Mutations in a minibinder directed at an archaeal Toprim domain-containing protein

The target was a Toprim domain-containing protein from a Micrarchaeota archaeon.

Target sequence: MQQSTKRGLGEKAKGDAPKRVAGKMHKGKLETLEKMFSSAESKVLLVEGKHDIAALRAVGVDARFVTANDTPERIAARLARTGESRVFLLLDFDREGLRKQQFFKAFLEEQGFSVETGFARKMRSLLGFTHAEEVERKYAVLKKKGELNGKNVR

Starting binder sequence: MKKVKKPLRFKVGDESFALFAFDEESEKIAKAFKKFLEENPLSEDVIEKAVVLLLKYQREGMGEEEFKEALKELLEESQ

No experimental measurements were used, and all structures and binding effects are computational predictions.

1. The binder mutations F20L and R59Y were predicted to make it much less sticky toward the target. Phe20, on the second strand, had packed against target Ser85, Gln111, Gly112 and Phe113, while Arg59, on the second helix, had hydrogen-bonded to Gln111. The mutant could not be placed confidently, perhaps because leucine covers less surface than an aromatic ring.

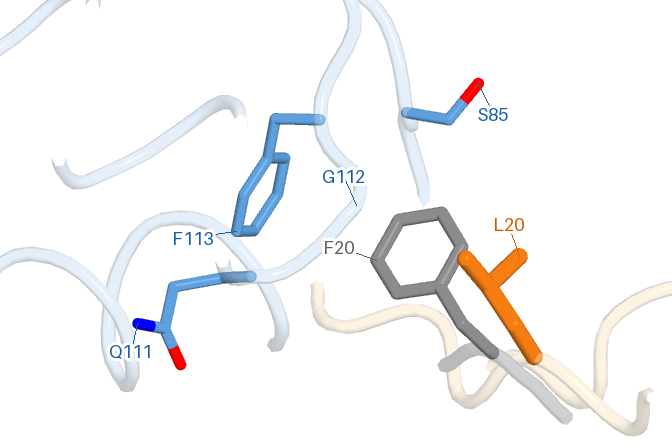
F20L overlaid on the parent pose, with the old side chain gray, the new one orange, and target Ser85, Gln111, Gly112 and Phe113 blue. In every panel, a dashed line is a polar contact in that particular model; the text goes by what most predictions agree on, which may be fewer bonds.

2. S16F with E48Y was flagged for a large drop in predicted affinity. Ser16, on the second strand, had shared a backbone hydrogen bond with target Gly83, and Glu48, on the second helix, had formed salt bridges with target Arg74 and Arg78. No reliable pose emerged, but tyrosine lacks the negative charge that complements these arginines.

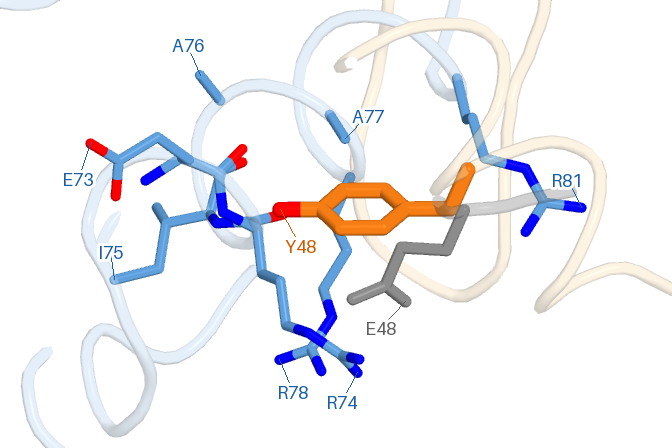
E48Y overlaid on the parent pose near target Arg74, Arg78 and Arg81.

3. For the E15Y/E48F mutant, computed affinity fell steeply relative to the parent sequence. Glu15, on the second strand, had paired with target Arg81, so both mutations removed acids facing arginines. Lost charge complementarity was a plausible cause, although the new contacts were uncertain.

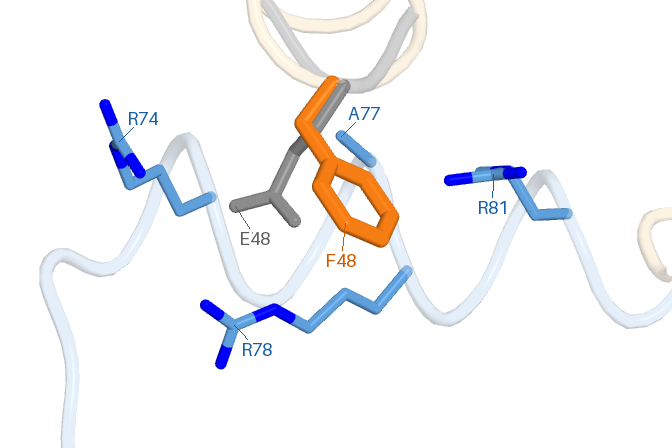
E48F overlaid on the parent pose near target Arg74, Arg78 and Arg81.

4. With R9Y and A18L, predicted binding deteriorated. Arg9, on the first strand, had hydrogen-bonded to the backbone of target Gly83. Ala18, on the second, had made a backbone hydrogen bond with target Ala80 and rested against Gly83 and Glu84. The pose became unreliable, and leucine may have been too long for so close an approach.

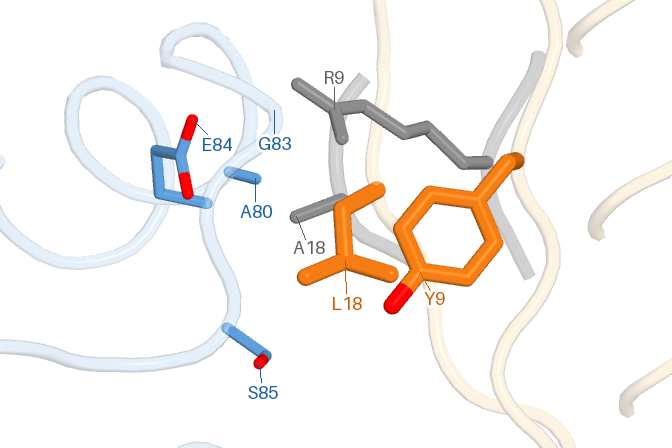
A18L and R9Y beside target Ala80, Gly83, Glu84 and Ser85.

5. E48G and K49A rendered the binder far less adherent in the prediction, with no dependable pose. Lys49 had only grazed target Arg74, making Glu48 the likelier source of the loss. Glycine cannot form its salt bridges and also tends to destabilize helices.

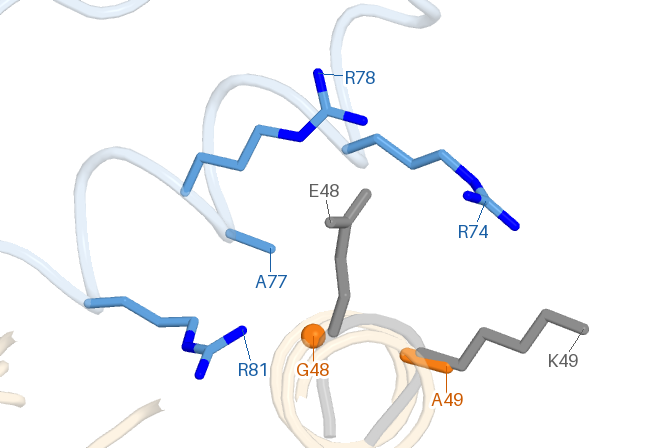
E48G and K49A overlaid on the parent pose near target Arg74 and Arg78.

6. E15K with V52N registered a large decrease in predicted affinity. Lysine put a positive charge where Glu15 had paired with target Arg81, and asparagine put a polar amide where helical Val52 had packed against target Glu73 and Arg74. Either could have contributed, and the binding geometry remained unresolved.

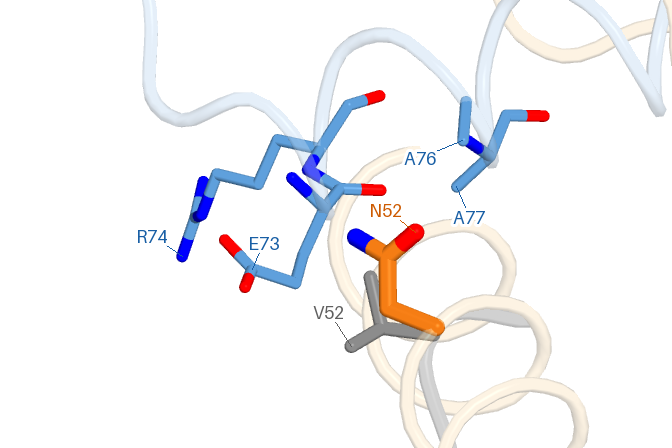
V52N overlaid on the parent pose near target Glu73 and Arg74.

7. For E48P/L55K, modelled affinity fell far below that of the parent sequence. Proline removed the Glu48 charge and may have distorted the second helix, while lysine introduced a charge where Leu55 had lain against nonpolar target Ala76. No trustworthy complex was obtained.

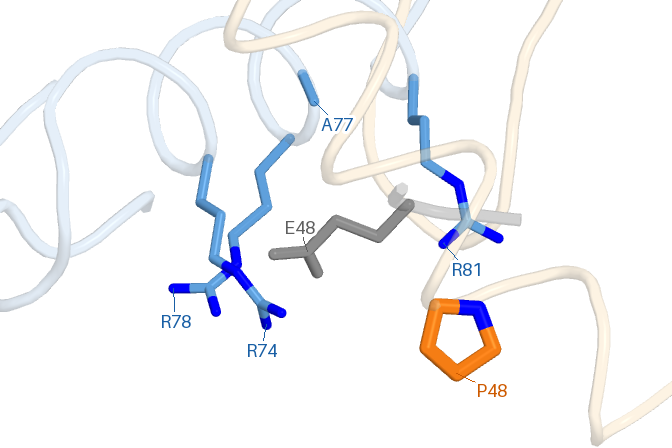
E48P overlaid on the parent pose near target Arg74, Ala77 and Arg78.

8. With E48P and R59K, binding was expected to deteriorate greatly, and the pose was again uncertain. Lysine kept the charge of Arg59, though it might not reach target Gln111. The recurring proline, unable to pair with target Arg74 or Arg78, was the stronger suspect.

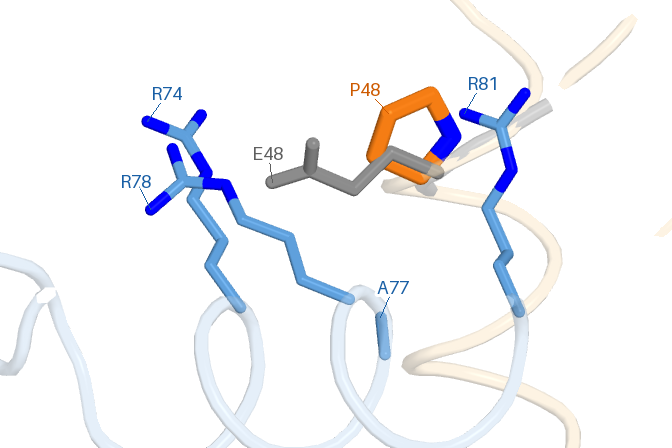
E48P beside target Arg74, Ala77, Arg78 and Arg81.

9. R9Y and F17Y were predicted to leave the binder much less sticky. Tyrosine replaced the arginine that had bonded to target Gly83 and added a hydroxyl to Phe17, a strand residue packed against target Arg81. Without a credible pose the cause was unclear, although both mutants carrying Tyr9 had now fared poorly.

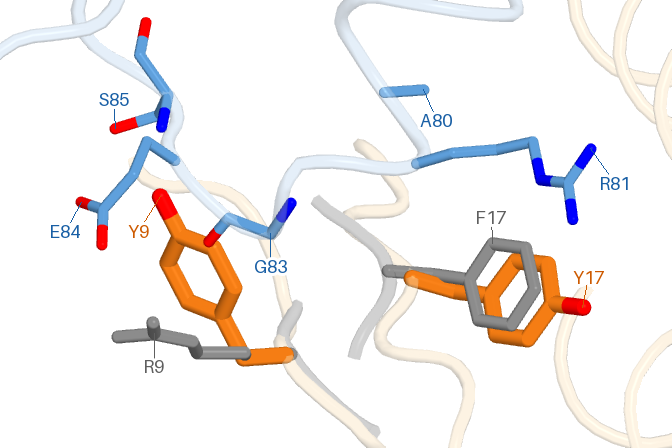
R9Y and F17Y overlaid on the parent pose near target Arg81, Gly83 and Glu84.

10. K5H with A18V showed an increase in predicted affinity and became the parent sequence. His5, in a loop, kept the hydrogen bond from Lys5 to the backbone of target Glu110 and added packing on Gly112. Val18 retained the backbone bond to target Ala80 and extended its packing from Gly83 and Glu84 to Ala80 and Ser85. Compact, β-branched valine suits a strand and may have fitted where leucine did not. The gain, attributable only to the pair, came despite lost hydrogen bonds from binder Ser16 and Arg59.

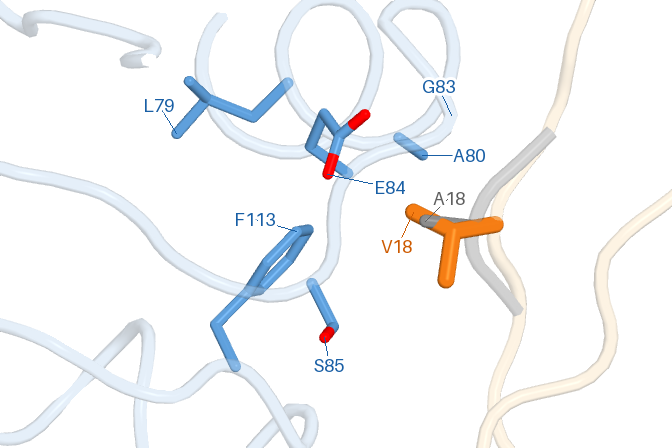
A18V beside target Ala80, Gly83, Glu84 and Ser85.

11. For E44D/L55F, computed affinity rose, and both mutations were carried forward. Asp44, on the second helix, preserved the salt bridge from Glu44 to target Arg81. Leu55 had touched target Ala76 and Ala77, whereas Phe55 reached Ala76, Ala80, Gln111 and Phe113, plausibly covering a largely nonpolar patch more fully. Binder Arg59 also gained packing on target Glu110, and Glu48 no longer lay near the like charge of target Asp70.

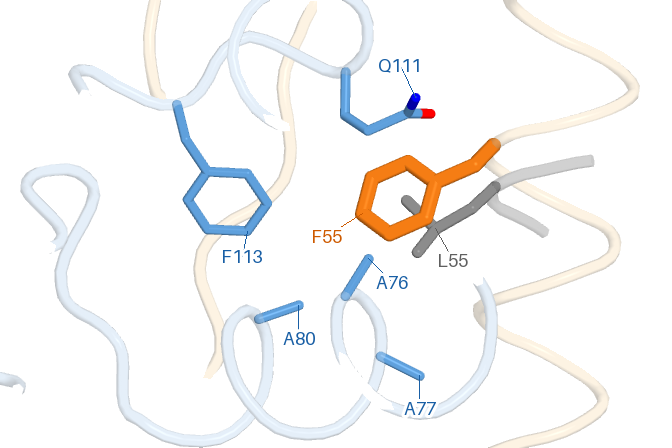
L55F beside target Ala76, Ala77, Ala80, Gln111 and Phe113.

12. With E15Q and F55L, predicted binding persisted essentially unchanged, and the parent sequence was retained. Gln15 exchanged the salt bridge to target Arg81 for a hydrogen bond, and Leu55 packed only on target Ala76. Neither the charge at 15 nor the ring at 55 therefore appeared essential, which cautioned against crediting the preceding gain to Phe55 alone.

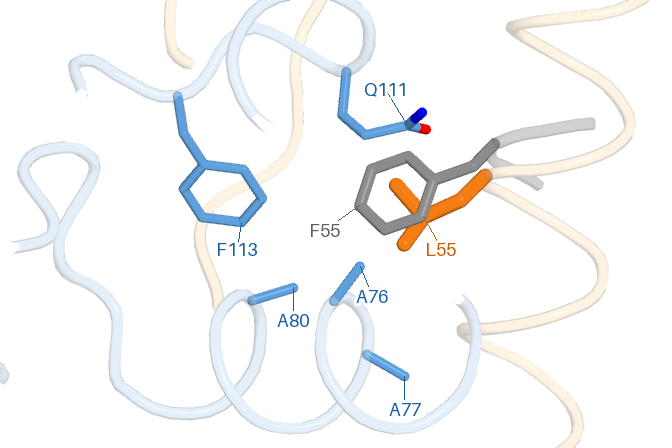
F55L beside target Ala76, Ala80, Gln111 and Phe113.

13. F17A and F55A made the binder far less adherent in the model, and its placement became doubtful. The mutations removed the rings lying against target Arg81 and the patch around Ala76. Since leucine had been tolerated at 55, any requirement there was probably for hydrophobic bulk, which alanine lacks.

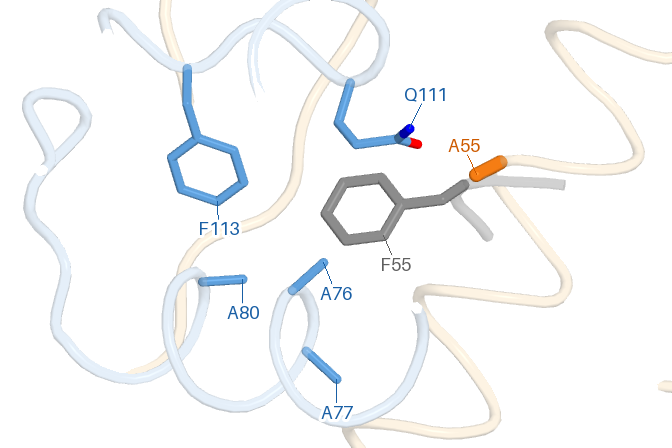
F55A overlaid on the parent pose near target Ala76, Ala80, Gln111 and Phe113.

14. E15P with F20S was marked by a large decline in predicted affinity, without a reliable pose. Proline could neither bond to target Arg81 nor readily fit a strand. Small, polar serine gave up the ring that had covered target Gly112 and Phe113, consistent with the earlier loss involving F20L.

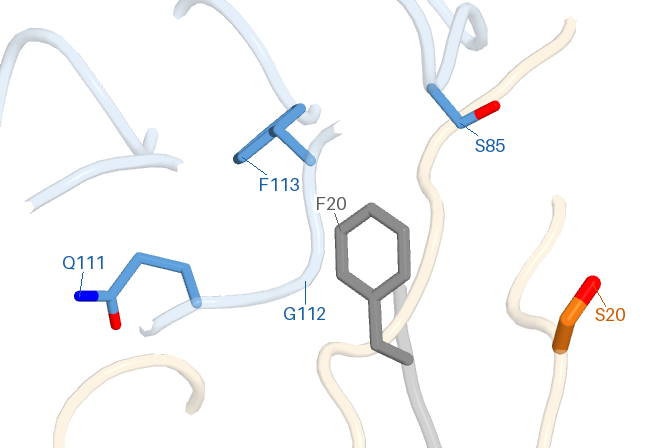
F20S overlaid on the parent pose near target Ser85, Gln111, Gly112 and Phe113.

15. For D44A/E48Q, modelled affinity fell sharply and no confident complex formed. Asp44 had paired with target Arg81, and Glu48 with Arg74, Arg78 and, in this parent sequence, Arg81. Because glutamine nearly matches glutamate in shape, the result suggested a need for negative charge on this helix face, although the two positions were not separated.

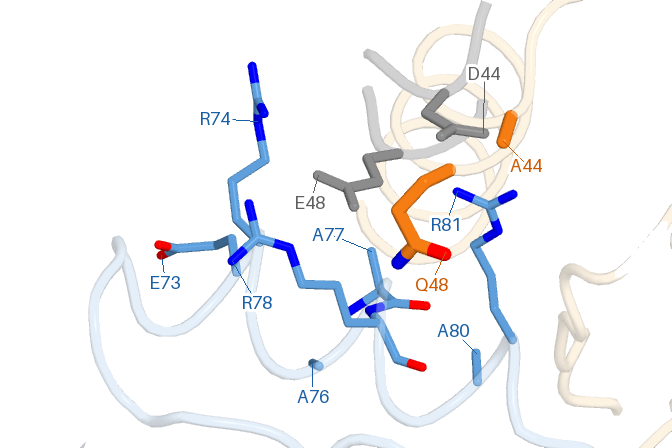
E48Q and D44A overlaid on the parent pose near target Arg74, Arg78 and Arg81.

16. With R9K and S16N, predicted binding improved, and this mutant became the parent sequence. Arg9 had hydrogen-bonded to target Ser85 and the Gly83 backbone, whereas Lys9 formed a salt bridge with Glu84. Asn16, like Ser16, only brushed target Ala80 through Gly83. The new ion pair was the more evident explanation, but was not tested alone.

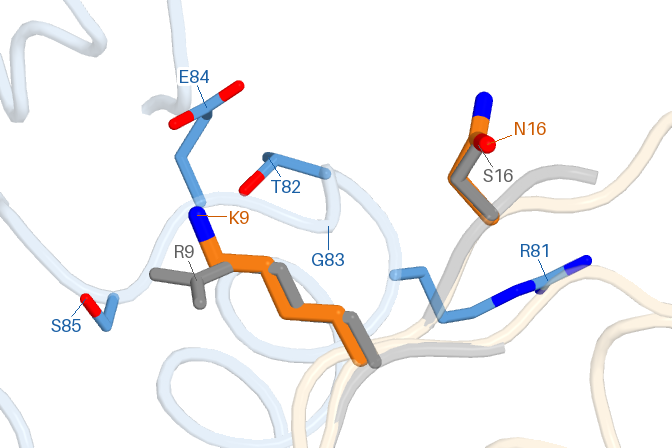
S16N and R9K beside target Arg81, Thr82, Gly83, Glu84 and Ser85.

17. E15M and R59G were predicted to make the binder less sticky. Met15 gave up the salt bridge and scarcely reached target Arg81, while Gly59 lost the packing on target Glu110 and the hydrogen bond to Gln111. Unlike the tolerated glutamine, methionine offered Arg81 no good polar partner, though glycine may also have weakened the helix.

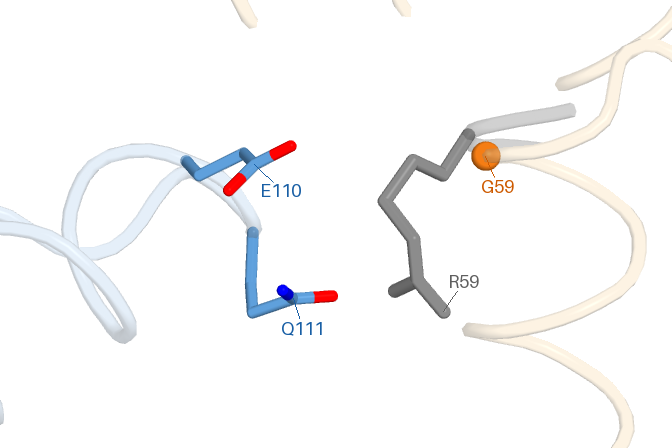
R59G beside target Glu110 and Gln111.

18. K2R with L53K registered no appreciable change in predicted affinity, and neither was adopted. Position 2, in the N-terminal loop, and position 53, on the second helix, made no persistent target contact before or after mutation, which probably explained their tolerance.

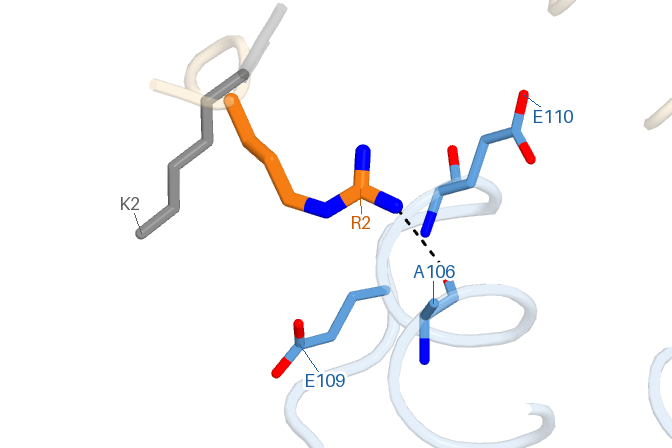
K2R with target Ala106, Glu109 and Glu110.

19. For P7I/K56E, computed affinity stayed level, so the parent sequence stood. Ile7, on the first strand, packed against target Ser85, which proline had only grazed, while helical position 56 remained without a steady contact. Binder Met1 gained packing on target Glu110, and Val4 and Phe22 on Gly112, but His5 lost its Gly112 contact. These peripheral changes brought no evident net benefit.

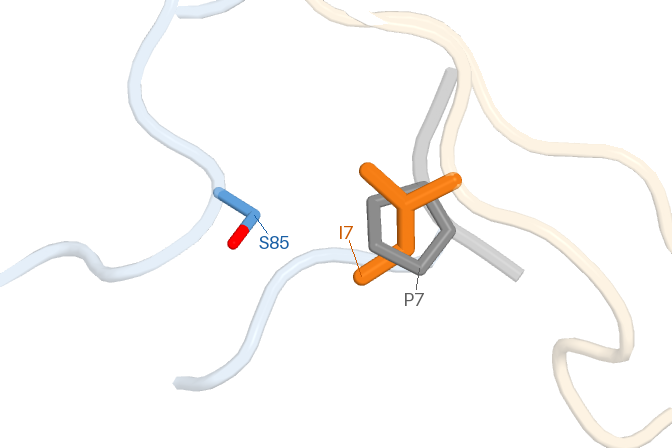
P7I beside target Ser85.

The best design overall was mutant 16, which carried K5H, R9K, S16N, A18V, E44D and L55F. It had a confidently modelled interface and was predicted to bind far better than the starting design.

Final binder sequence: MKKVHKPLKFKVGDENFVLFAFDEESEKIAKAFKKFLEENPLSDDVIEKAVVLLFKYQREGMGEEEFKEALKELLEESQ

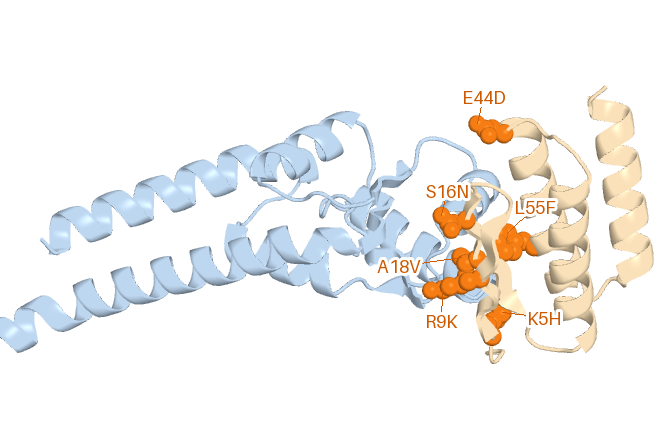
The final complex, with the target pale blue, the binder pale orange and side chains differing from the start shown as orange spheres.

The predictions favored a binder that met target Arg74, Arg78 and Arg81 with acidic side chains at 44, 45 and 48. Every mutant lacking Glu48 fared much worse, although each carried a second mutation. Position 15 suited glutamate or glutamine against target Arg81, and position 9 suited lysine against target Glu84.

They also favored compact valine at 18, with its backbone bonded to target Ala80, and phenylalanines at 17 and 20, against target Arg81 and the Gly112–Phe113 loop respectively. Along the binder helix, Ile47, Val51, Val52 and a large hydrophobic residue at 55 supplied the packing, while Arg59 and the loop residue His5 met target Glu110 through Gly112. On the evidence of these paired mutations, the predictions argued against neutralizing the acidic helix face, shrinking the aromatic side chains to alanine or serine, placing polar or charged residues at 52 and 55, and introducing proline or glycine into the contacting strand or helix.